# Mutations in a minibinder against a DUF327 protein

The target is a DUF327 domain-containing protein from Bacillota.

Target sequence: MNKINRAGIESISPIEISRAVDRKAVKDTFKLKLNELEQDQIRAELKSLYDKIETQSDKLSDKLFIDDLIQYKKLVREFLNITVNNSHVFFKENSLDRRGRHRIYSLVKKVDQELDELTQEFLDLENKRINILKRLNDIQGILMDIMT

Starting binder sequence: NEVEENGEKVSEDIKYSILTKLTMLKIQTDDPKLKEAIKLLIEELEKYGNFVYGMLGVALIRGDKEKAKEVLEYAKENGYDKELIEAVEKVVNQ

All structures and effects on binding described here are model predictions, and none has been measured.

## Binder helix 4

The first design carries I61→R and scores below the incumbent, which is the starting binder. Neither side chain holds a steady contact with the target. The binder nevertheless shifts, and its I14 and F51 lose their packing against target P14 and I9, respectively. The contacts at position 61 do not explain the loss.

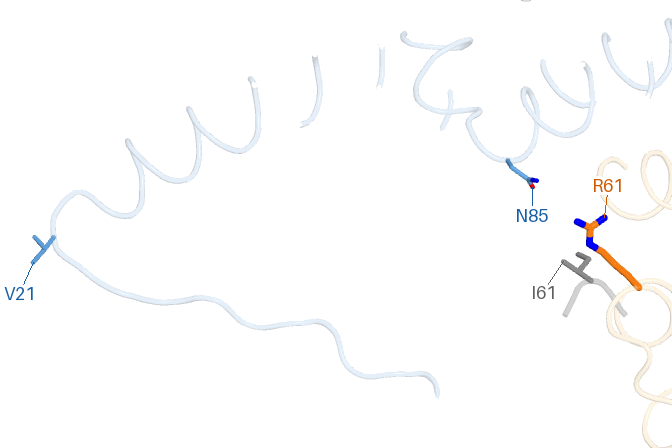
I61→R near target V21 and N85, with the old side chain in gray, the new one in orange and target residues in blue. In every panel, a dashed line is a polar contact in that particular model; only those that persist from model to model count as bonds in the text.

## Binder helices 2 and 3

T23→Y produces a large predicted loss. In the incumbent, this helix 2 threonine rests against target V108 and D112, whereas with tyrosine the model cannot place the binder reliably. A site that accommodates a small, branched side chain probably has no room for an aromatic ring.

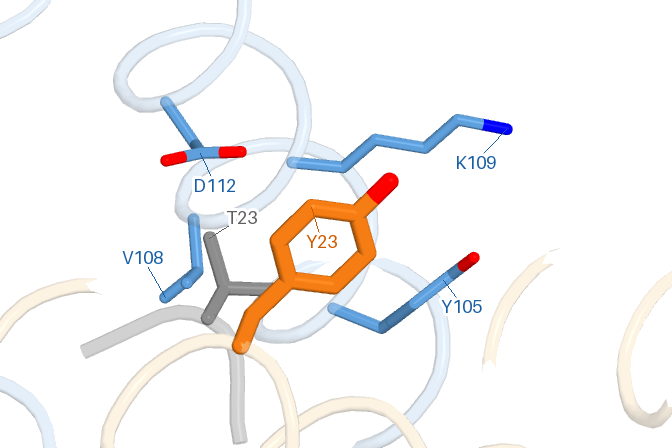
T23→Y with target Y105, V108, K109 and D112.

On helix 3, E46→L scores far below the incumbent. The glutamate lies against target Y105, hydrogen-bonds to it and forms a salt bridge with target K109. Leucine can make neither polar interaction, which may be why no dependable binding arrangement emerges.

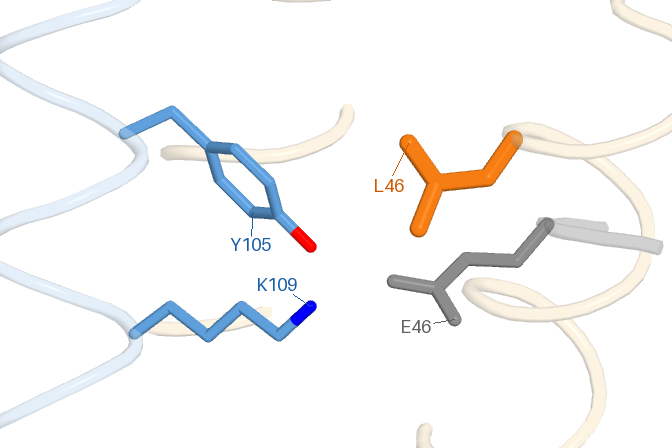
E46→L with target Y105 and K109.

The calculation strongly disfavors T20→Y. Binder T20, one helical turn from T23, touches target V84, and the tyrosine design has no well-defined placement. Crowding is again the likely cause, suggesting that this face of helix 2 sits too close to the target for a ring at either position.

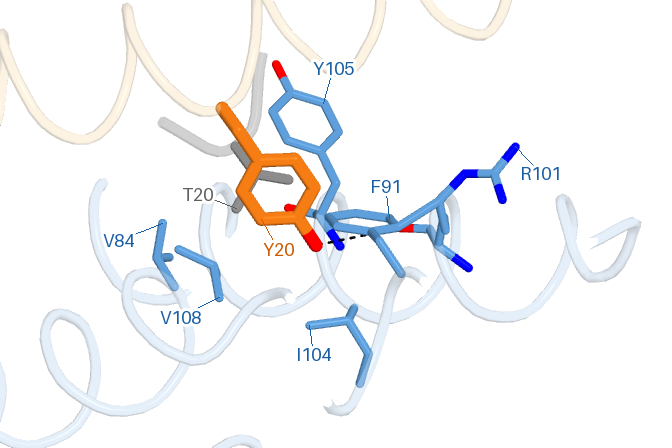
T20→Y with target V84, F91, R101, I104, Y105 and V108.

## Binder helix 5

E77→D brings a large predicted loss. Binder E77 forms a salt bridge with K3, in a loop at the target's N-terminus, while aspartate finds no lasting partner. Binder I14 also leaves target P14. The mutation keeps the charge but removes one methylene group, so the shorter side chain plausibly fails to reach the lysine.

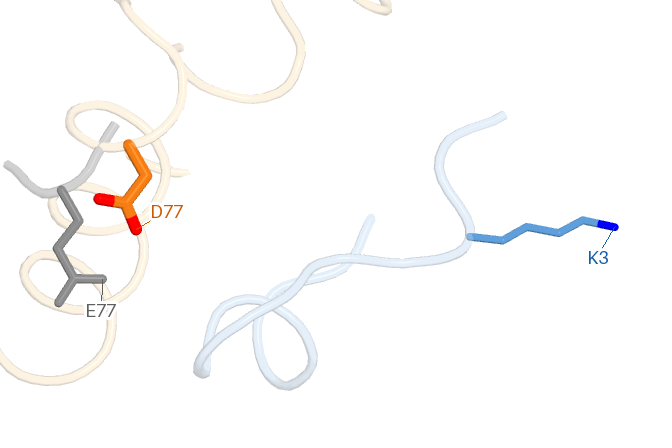
E77→D with target K3.

## The target surface around Y105

The design with E46→K scores far below the incumbent. The binder adopts a different pose, in which K46 has no persistent target contact in place of the glutamate's links to Y105 and K109. Reversing the charge would be expected to turn attraction to target K109 into repulsion.

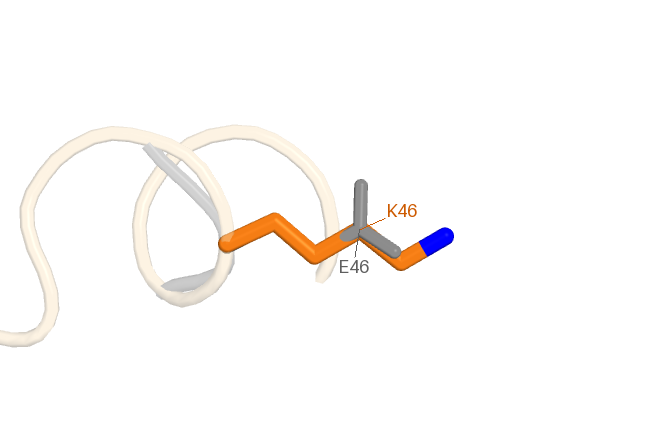
E46→K, with the old binder laid onto the new pose and no target residue close enough to be drawn.

Y16→E, on helix 2, is heavily disfavored. The tyrosine lies against target R101, H102 and Y105, and without it the predicted complex is unreliable. Although glutamate might seem suited to an arginine neighbor, it lacks the broad ring surface that this group of side chains appears to need.

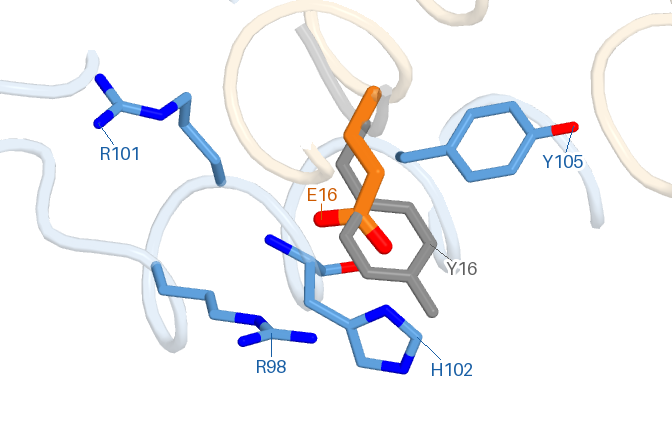
Y16→E with target R98, R101, H102 and Y105.

E46→W gives a predicted loss. Tryptophan keeps contact with target Y105 and adds H102, but the hydrogen bond to Y105 and the salt bridge with K109 disappear. The binder shifts, separating its I14 from target P14 and its F51 from target I9. The loss is smaller than with leucine or lysine, so aromatic packing may compensate in part. All three replacements point to the value of the carboxylate.

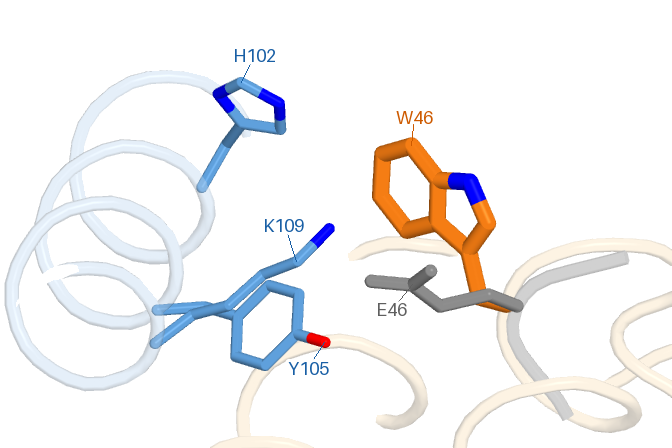
E46→W with target H102, Y105 and K109.

## The start of binder helix 2

E12→Q scores below the incumbent. Binder E12 only grazes target R98, and glutamine makes no consistent contact. The pose moves, costing the hydrogen bond from binder E46 to target Y105 and the packing of binder I14 on target P14. Because the two side chains are similar in size, the result suggests that negative charge helps near R98 even without a salt bridge.

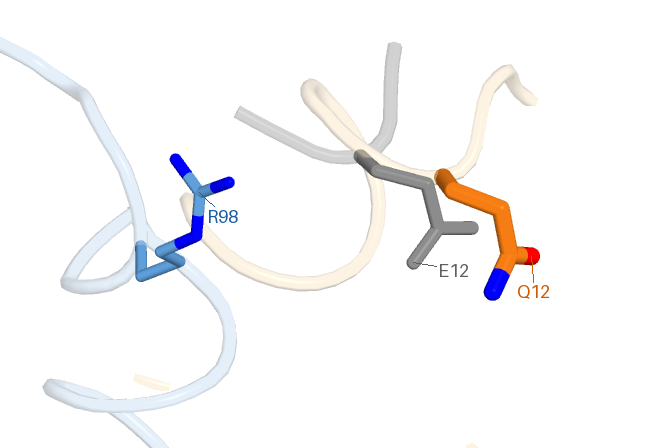
E12→Q with target R98.

S17→D scores above the incumbent. The serine makes only marginal contact with target V21 and R101, whereas aspartate hydrogen-bonds to target S13 in a shifted pose. This new bond may account for the predicted gain, which comes even though binder I14 leaves target P14. The design becomes the incumbent, and D17 is carried forward.

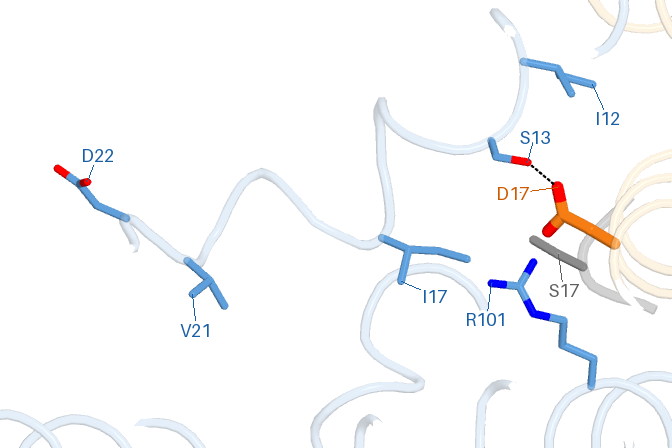
S17→D with target I12, S13, I17, V21, D22 and R101.

E12→D scores about level with the incumbent and is not retained. Binder E12 now rests against target R98, and aspartate does the same. In contrast to binder position 77, this site tolerates a shorter acid, consistent with charge mattering more than reach.

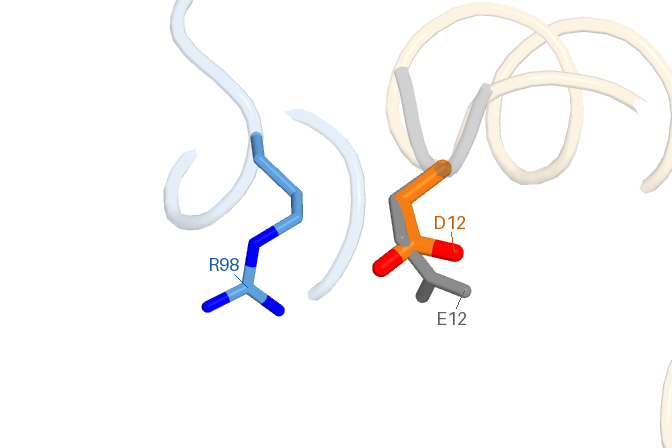
E12→D with target R98.

A large predicted loss follows D13→K. In the incumbent, binder D13 hydrogen-bonds to the backbone of target R98 and lies against both R98 and R101. Lysine keeps none of these contacts, and the binder is displaced. A positive charge is probably repelled by the two arginines.

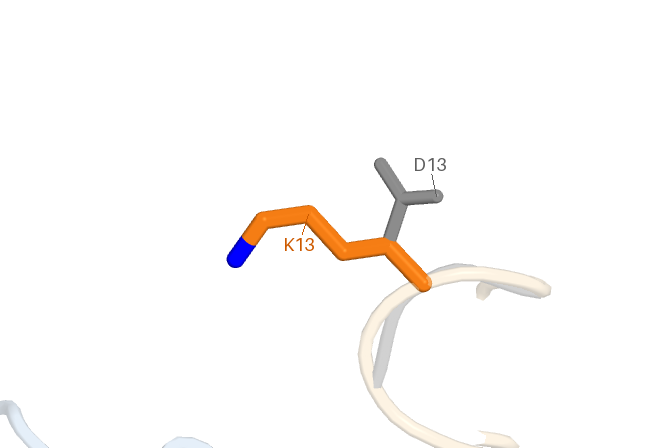
D13→K, with the old binder laid onto the new pose and no target residue close enough to be drawn.

E12→M is strongly disfavored by the calculation. Methionine gives up the contact with target R98, and the resulting shift breaks two hydrogen bonds elsewhere: the backbone bond between binder I27 and target R77, and the bond between binder E46 and target Y105. A flexible nonpolar chain appears to be a poor substitute for the acid.

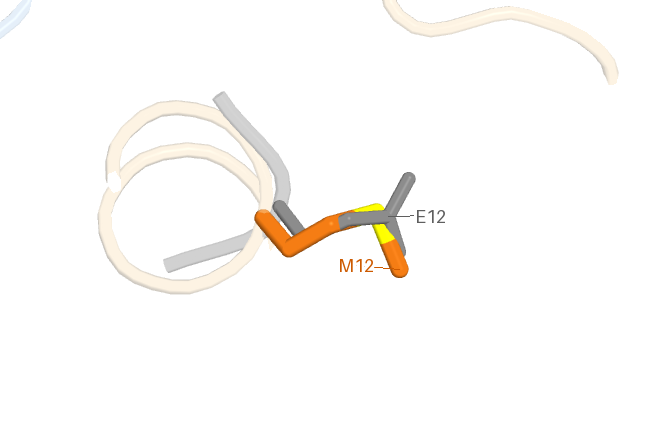
E12→M, with the old binder laid onto the new pose and no target residue close enough to be drawn.

With E12→Y, the design scores far below the incumbent. Tyrosine still lies against target R98, but the binder moves and loses the backbone hydrogen bonds from its D13 to target R98 and from its I27 to target R77. Touching the arginine thus seems insufficient. Of the four replacements at position 12, only the one that keeps the negative charge avoids a predicted loss.

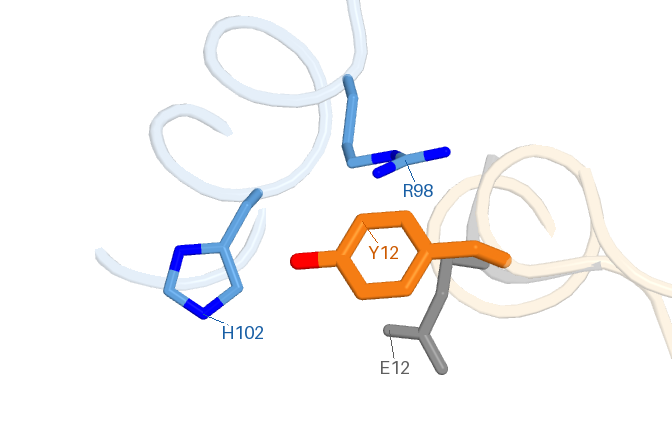
E12→Y with target R98 and H102.

## Near the target's N-terminal segment

The calculation disfavors E70→F, on binder helix 5. The glutamate just brushes target K3, while phenylalanine has no stable contact and the pose shifts. Removing a weak attraction to the lysine could contribute, but such sparse contacts leave the cause uncertain.

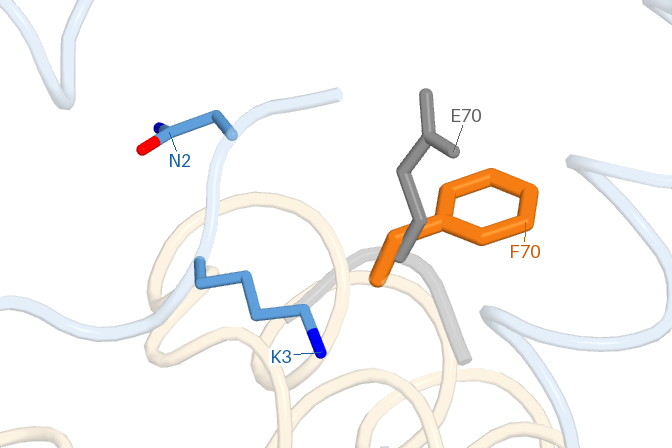
E70→F with target N2 and K3.

I14→E, on binder helix 2, yields a predicted gain. The isoleucine touches target I9 in the incumbent, whereas the glutamate has no regular target contact. Elsewhere, binder D13 stops packing against target R98 and forms a salt bridge with R101, and binder K26 comes to rest against target D112. The benefit therefore seems indirect, perhaps arising from these adjustments or from added negative charge near the target's arginines. E14 is retained.

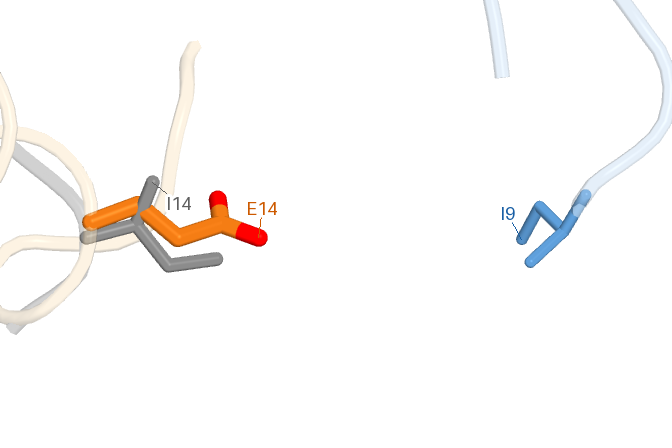
I14→E with target I9.

## The resulting complex

The best design combines S17→D and I14→E. It scores far above the starting binder, and its interface is predicted with confidence. Neither new acid holds a steady target contact in this complex, so the hydrogen bond first seen between binder D17 and target S13 cannot be the whole explanation.

Best binder sequence: NEVEENGEKVSEDEKYDILTKLTMLKIQTDDPKLKEAIKLLIEELEKYGNFVYGMLGVALIRGDKEKAKEVLEYAKENGYDKELIEAVEKVVNQ

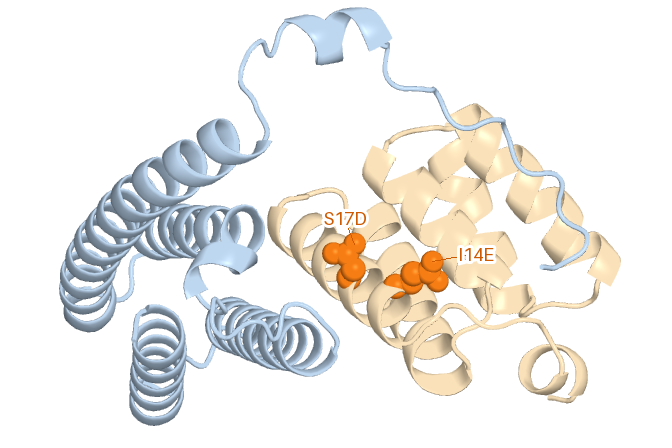
The whole final complex, with the target in pale blue, the binder in pale orange and the side chains that differ from the start as orange spheres.

## What the predictions favor against this target

Binder helix 2 carries most of the modelled interface. The predictions favor an aromatic side chain at position 16, against target R101, H102 and Y105, and small side chains at 20 and 23, against target V84 and V108. Other contacts persist from the start but are not tested by mutation. Binder L19 covers target Y105, M24 meets L80, N81, V84 and V108, I27 meets R77 and D112, and K26 forms salt bridges with D112 and D116.

Acids are favored around this core. The calculation prefers glutamate at binder position 46 for target Y105 and K109, aspartate at 13 for R101, and either acid at 12 for R98. It also prefers E14 and D17 to the original residues. On helix 5, glutamate scores above aspartate at 77 and above phenylalanine at 70, although neither position keeps a steady target contact in the best design.

The predictions argue against bulky rings at binder positions 20 and 23, trading the ring at 16 for an acid, neutral side chains at 12 or 46, and positive charge at 13, 46 or 61.